Reading a minibinder's interface with SlyA

The target is SlyA, a transcriptional regulator from Eubacteriales, and the sequence used may cover just one domain of it. The site is a set of helices and the loops beside them, with acidic, basic and very small side chains on its surface.

The target sequence is: MESNKYIDFVDMWNLIEATSTEFFYDRLAKIGLHRGQPKMLRFLGENDGCRQKDIADRFFLRAASVSGVLNTLEKQGLIERRQNPRSRRETLIYLTEQGKDKLVQVHKFYEEINELWFEDFSEDEYEDLMELLGKLQKSLEKQNQKEQEDKNR

The starting binder, a helical protein of 77 residues, is: MPVTPRQRELLQAALDFGSYDAVLAAFEEDIPDDEDNGDRLYEMTQALFDAIIAIRRRGGTLEEAVAAFEAVREEHQ

Folding the sequences together gives this model.
Amino acid sequence: MESNKYIDFVDMWNLIEATSTEFFYDRLAKIGLHRGQPKMLRFLGENDGCRQKDIADRFFLRAASVSGVLNTLEKQGLIERRQNPRSRRETLIYLTEQGKDKLVQVHKFYEEINELWFEDFSEDEYEDLMELLGKLQKSLEKQNQKEQEDKNR
Amino acid sequence: MPVTPRQRELLQAALDFGSYDAVLAAFEEDIPDDEDNGDRLYEMTQALFDAIIAIRRRGGTLEEAVAAFEAVREEHQ
């Protein structure tokens, strides 16, 4: 019985992913963005002038993956790279003015998604859901940390 | 290069759930983690993800997803 609960959660998670993918795909195209770009723009809005490594660490991405997304954002004129004044070999990543304008569109996009997805939720139900998801996320972080400590032993 | 069992598993997940991360992971199996590979990895991942969405929408098969993966990989040598 207990193992069935965990299987049911995984099945629910997978169904949510499948459904949300269809919802996101068409709507991202309407604002001229691709998968992976909105989270980069949001991170840069809060961390302007960060290193590429900071982005990789934040999202658990490989250097090649982050480099590819950033190169595309740069070609789109949404970010720019500047040499780190403290280290010639290191570049810092900044939003351009066009990037800041796009970020406004991204924030509005997420606001619209929240309104549509949670239309049938009360404010209390939404807050409860976010709190429980936060608890789950912290539990997953704790398990990942335990696994890294065991490998280092 | 033959498609590995892990790549097939990732392509099945991409097909079943629309998982972008599964598409990315499938190419990361073959592409070294080097910033110089960034453009190629990004372009291949976007191309396959678009193909996966199209395959999902027509009720396509894992074999179609594998063929799309191979075609993208060959095109972006």

Nothing here is tested at the bench; every structure and every effect on binding is a model's prediction. Each step makes one mutation in the current lead, the best design so far, which at first is the starting binder.

The first step changes Y to H at position 42, in the binder's third helix. The tyrosine hydrogen-bonds to target Q37 and lies against G68, V69 and T72. True or false: the variant would outperform the current lead in binding? False, the two are predicted to tie, so the lead stands. Histidine touches the same three residues and trades the bond to Q37 for one to T72, which suggests that the tyrosine is replaceable.

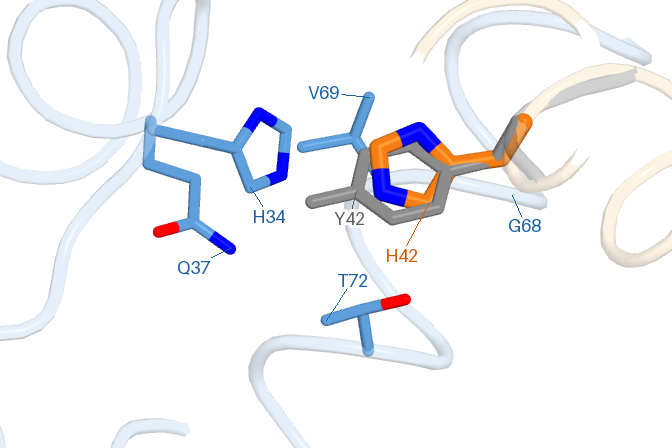
Y to H at position 42, with the old side chain gray, the new one orange, and target H34, Q37, G68, V69 and T72 blue. Each close-up shows one of several predicted models, with close polar atoms joined by dashes; the text follows the consensus of the predictions, so the two can differ.

Binder G38, in the same helix, only grazes target A64, S67 and G68. Does G to D at position 38 make the binder stickier? No, it is predicted to be far less sticky, and the mutation is dropped. The model finds no reliable placement for the binder. Glycine lets helices approach closely, so there may be no room here for a side chain.

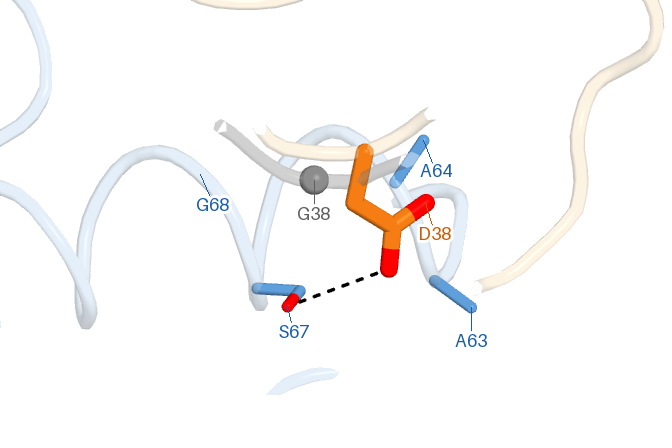
G to D at position 38, with target A63, A64, S67 and G68.

Farther along that helix, binder R56 forms a salt bridge with target E22. Is R to I at position 56 bad news for binding? Yes, the prediction is bad news, and arginine stays. Isoleucine hardly reaches E22, and binder Q46 loses contact with target H34. A short, uncharged side chain probably cannot replace the attraction between opposite charges.

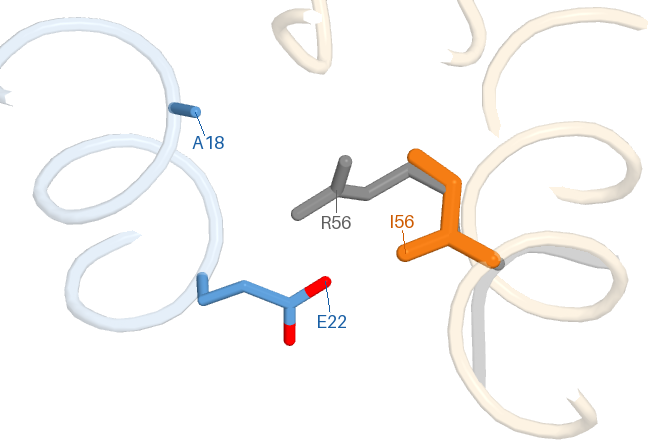
R to I at position 56, with target A18 and E22.

Its neighbor, binder R57, makes salt bridges with both E22 and D26 of the target. Does R to I at position 57 compromise binding? Yes, computed binding is compromised, so the lead is unchanged. Both bridges vanish, leaving a faint contact with E22. This acidic patch seems to favor a long, positive partner.

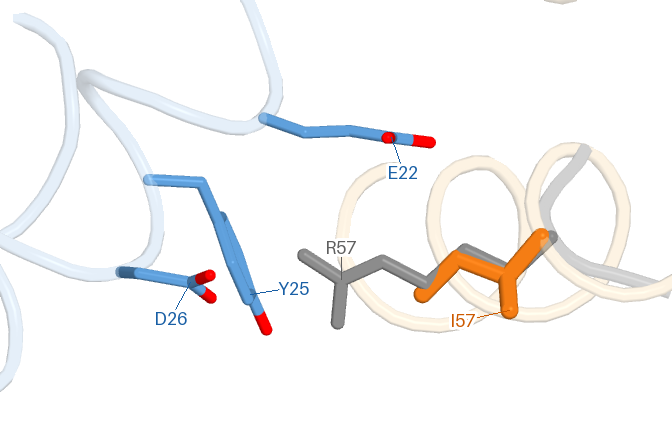
R to I at position 57, with target E22, Y25 and D26.

Binder D33, in the loop before the third helix, touches target R62 and A63 and hydrogen-bonds to the backbone of A63 and A64. What would you expect D to E at position 33 to do to binding? Weaken it, the model says, and aspartate is retained. Glutamate still touches R62 and bonds to A63, but loses the bond to A64. The charge is the same, so the extra carbon probably spoils the geometry.

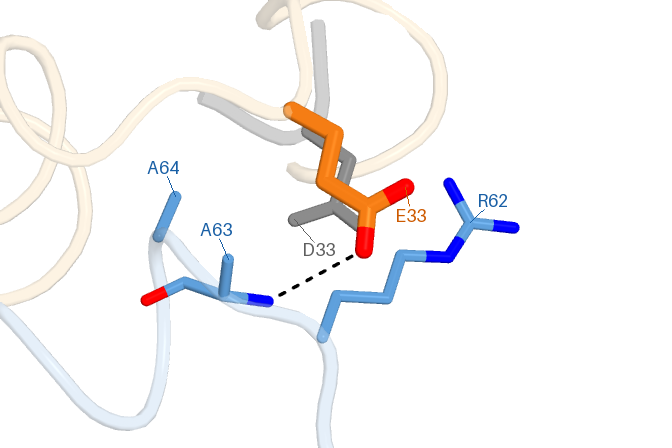
D to E at position 33, with target R62, A63 and A64.

In the second helix, binder E28 rests against target R62, with a salt bridge and a hydrogen bond involving the backbone. Is E to W at position 28 a help, a hindrance or neither? A predicted hindrance, so it is set aside. Tryptophan lies against R62 but both polar links disappear, suggesting that a broad ring is a poor substitute for the charge pair.

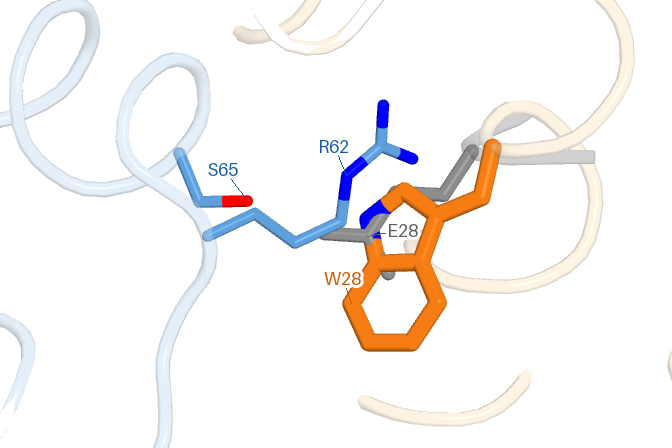
E to W at position 28, with target R62 and S65.

The next step is G to Q at position 38, the binder glycine that skims target A64, S67 and G68. True or false: this variant would outperform the current lead? False, it is predicted to underperform by a wide margin, and glycine remains. Again no trustworthy complex emerges. Since neutral glutamine fares as badly as charged aspartate, crowding is the likelier cause.

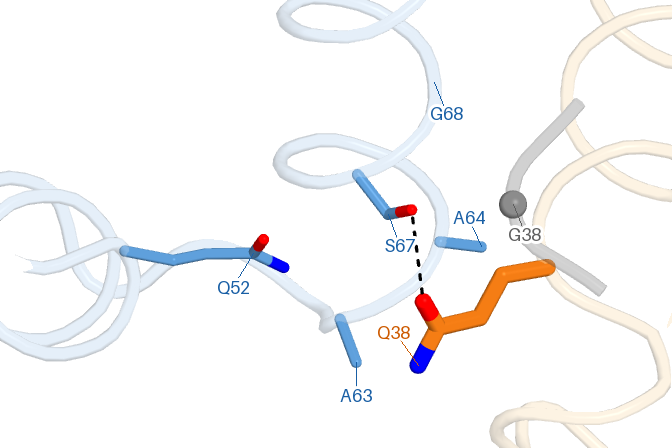
G to Q at position 38, with target Q52, A63, A64, S67 and G68.

Back in the loop, binder D33 holds the backbone of target A63 and A64. Does D to S at position 33 make the binder stickier? No, less sticky in the model, and the lead stands. Serine touches only R62 and makes neither hydrogen bond. With serine shorter and glutamate longer, aspartate appears to have just the reach and shape for these backbone groups.

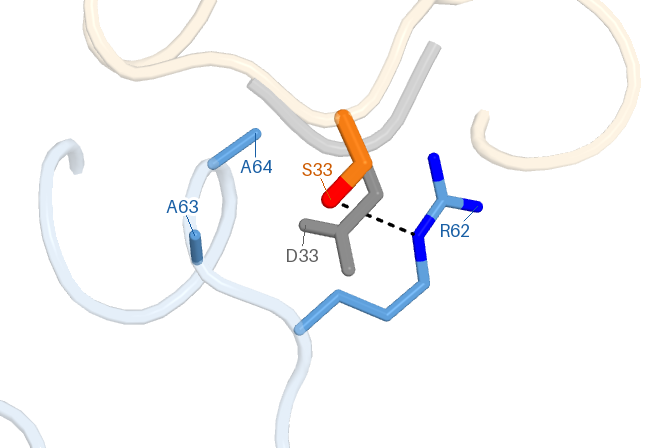
D to S at position 33, with target R62, A63 and A64.

Binder D39, in the third helix, hydrogen-bonds to target N71 and forms a salt bridge with K75. Is D to P at position 39 bad news for binding? Yes, it is computed to be, and it is not kept. Proline touches N71 but makes neither polar link, and a new hydrogen bond from binder E28 to target S65 does not compensate. The lost links are a likely cause, though proline may also strain the helix.

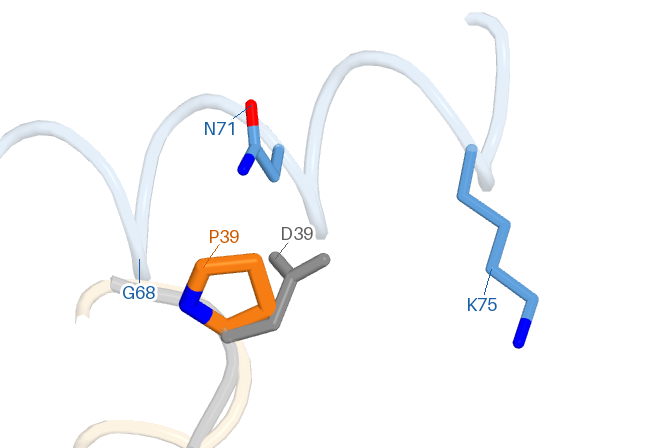
D to P at position 39, with target G68, N71 and K75.

Binder Y20, in the second helix, leans on target R35. Does Y to R at position 20 compromise binding? Yes, severely by the prediction, so tyrosine stays. The model cannot dock this variant convincingly, leaving no contacts to inspect. Plausibly, a ring that sits well against arginine has given way to a positive charge that repels it.

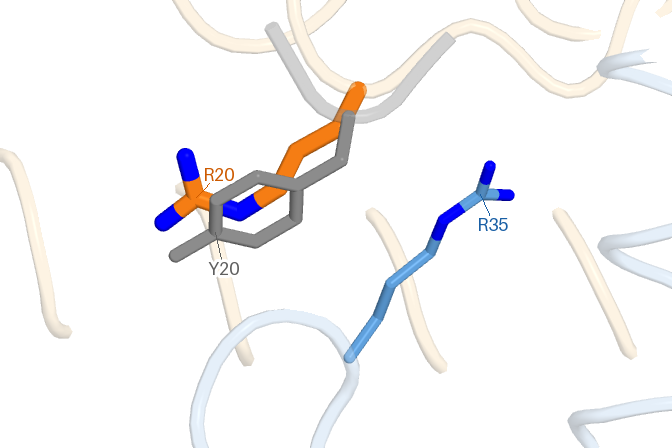
Y to R at position 20, with target R35.

At the start of the third helix, binder E35 hydrogen-bonds to target Q52 and meets S67 through both contact and a backbone hydrogen bond. What would you expect from E to W at position 35? Weaker binding is predicted, and the mutation is discarded. Tryptophan keeps its links to S67 and spreads over Q52, A63 and V66, but loses the hydrogen bond to Q52. Its bulk may be awkward here; touching more of the target need not mean a better fit.

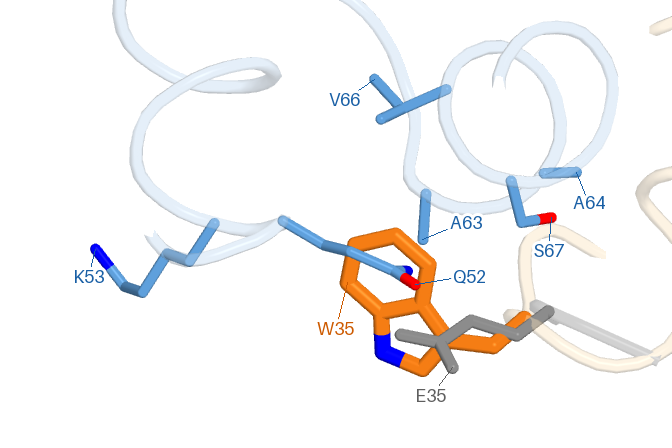
E to W at position 35, with target Q52, A63, V66 and S67.

Binder D50, also in the third helix, hydrogen-bonds to target Y25. What is your verdict on D to N at position 50: help, hindrance or neither? Neither, really, as modelled, so the lead keeps aspartate. Asparagine has a similar shape and preserves the bond, which implies that the charge matters little.

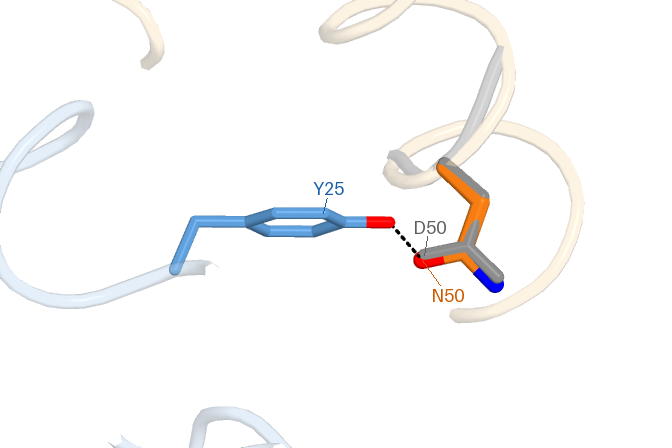
D to N at position 50, with target Y25.

Now comes Y to D at position 42, where the binder's tyrosine bonds to target Q37 and covers G68, V69 and T72. True or false: the variant would outperform the current lead? True, it is predicted to, and it becomes the current lead. Aspartate touches G68 and V69 and hydrogen-bonds to T72. Elsewhere, binder Y20 gains a bond to the backbone of target R35, binder E35 meets target A63, and binder F49 meets target H34. Histidine also bonded to T72 yet only tied, so that bond alone is unlikely to explain the gain. Aspartate's smaller size may let the binder settle closer, or its charge may help.

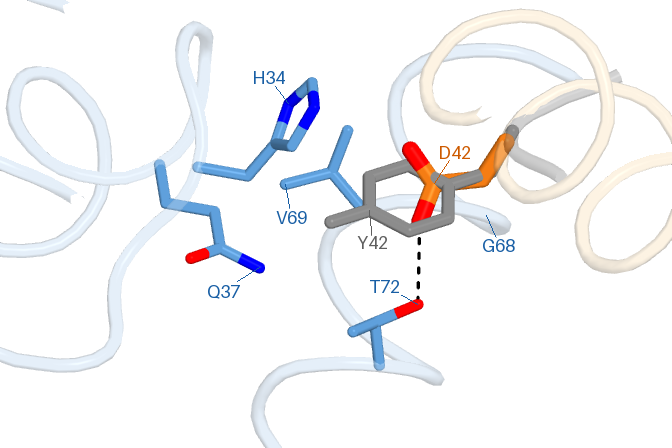
Y to D at position 42, with target H34, Q37, G68, V69 and T72.

In this lead, binder E35 hydrogen-bonds to target Q52 and S67 and touches A63. Does E to K at position 35 make the binder stickier? No, about equally sticky in the prediction, and glutamate stays. Lysine keeps only a contact with S67, so the negative charge and the bond to Q52 look dispensable. That points to bulk as tryptophan's trouble, although it was tried in an earlier lead.

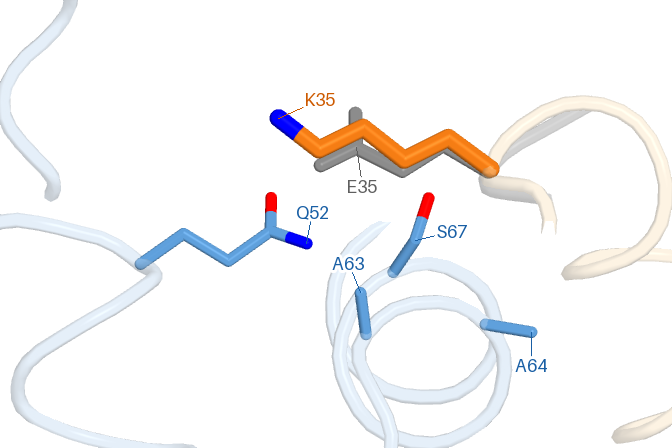
E to K at position 35, with target Q52, A63, A64 and S67.

In the first helix, binder F17 touches target N14 and shares a backbone-to-backbone hydrogen bond with A18. Is F to V at position 17 bad news for binding? No, the model calls it good news, and valine joins D42 in the current lead. Valine nestles against target N14, E17 and A18, though the backbone bond goes, as does a salt bridge between binder D33 and target R62. A compact hydrophobic group may fit this helix surface better than a large ring.

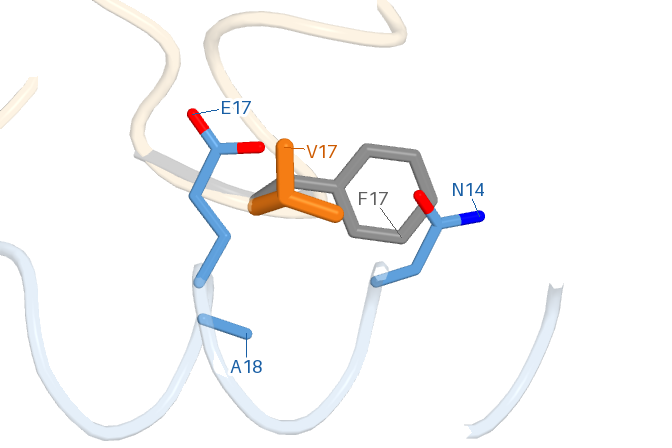
F to V at position 17, with target N14, E17 and A18.

Binder D34, in the loop before the third helix, just brushes target A64. Does D to Q at position 34 compromise binding? No, predicted binding is intact but no better, so the lead stands. Glutamine makes the same marginal contact, as suits a position at the edge of the interface.

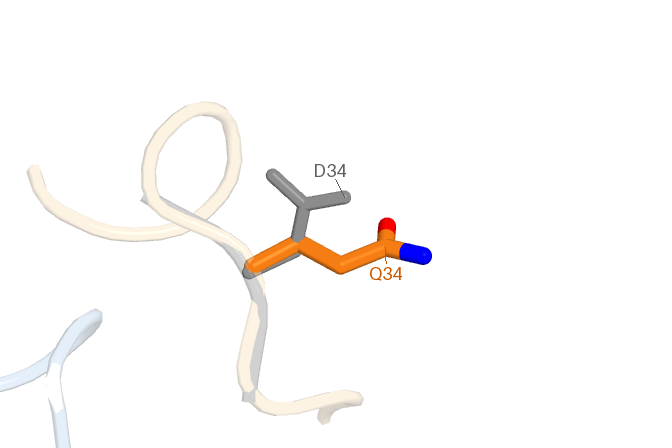
D to Q at position 34, with no target residue close enough to be drawn.

The best design overall carries Y to D at position 42 and F to V at position 17. It is predicted to bind far better than the start, with a confidently modelled interface.

Its sequence is: MPVTPRQRELLQAALDVGSYDAVLAAFEEDIPDDEDNGDRLDEMTQALFDAIIAIRRRGGTLEEAVAAFEAVREEHQ

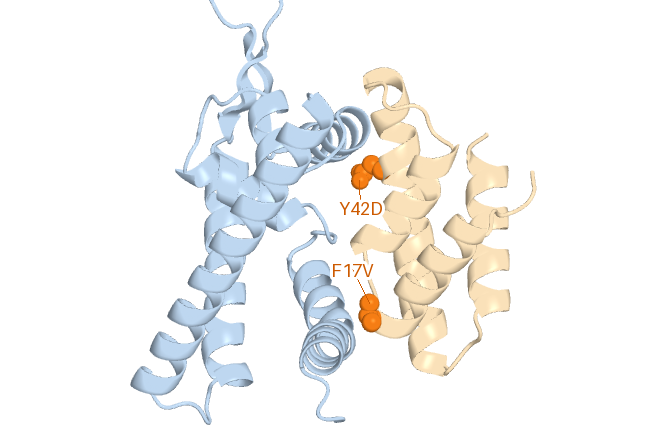
The whole final complex, with the target pale blue, the binder pale orange and the side chains that differ from the start as orange spheres.

Against SlyA, the predictions favor matched charges: binder R56 and R57 facing target E22 and D26, binder E28 facing target R62, and binder D39 facing target N71 and K75. They favor aspartate at binder position 33 for the backbone of target A63 and A64, and tyrosine at position 20 against target R35. Small side chains do best where the binder meets the target's helices: glycine at 38, aspartate at 42 and valine at 17. Binder positions 34, 35 and 50 tolerate the polar replacements tried. The changes to avoid are a larger residue at 38, a different reach at 33, arginine at 20, tryptophan at 35, and hydrophobic residues in place of the salt bridges.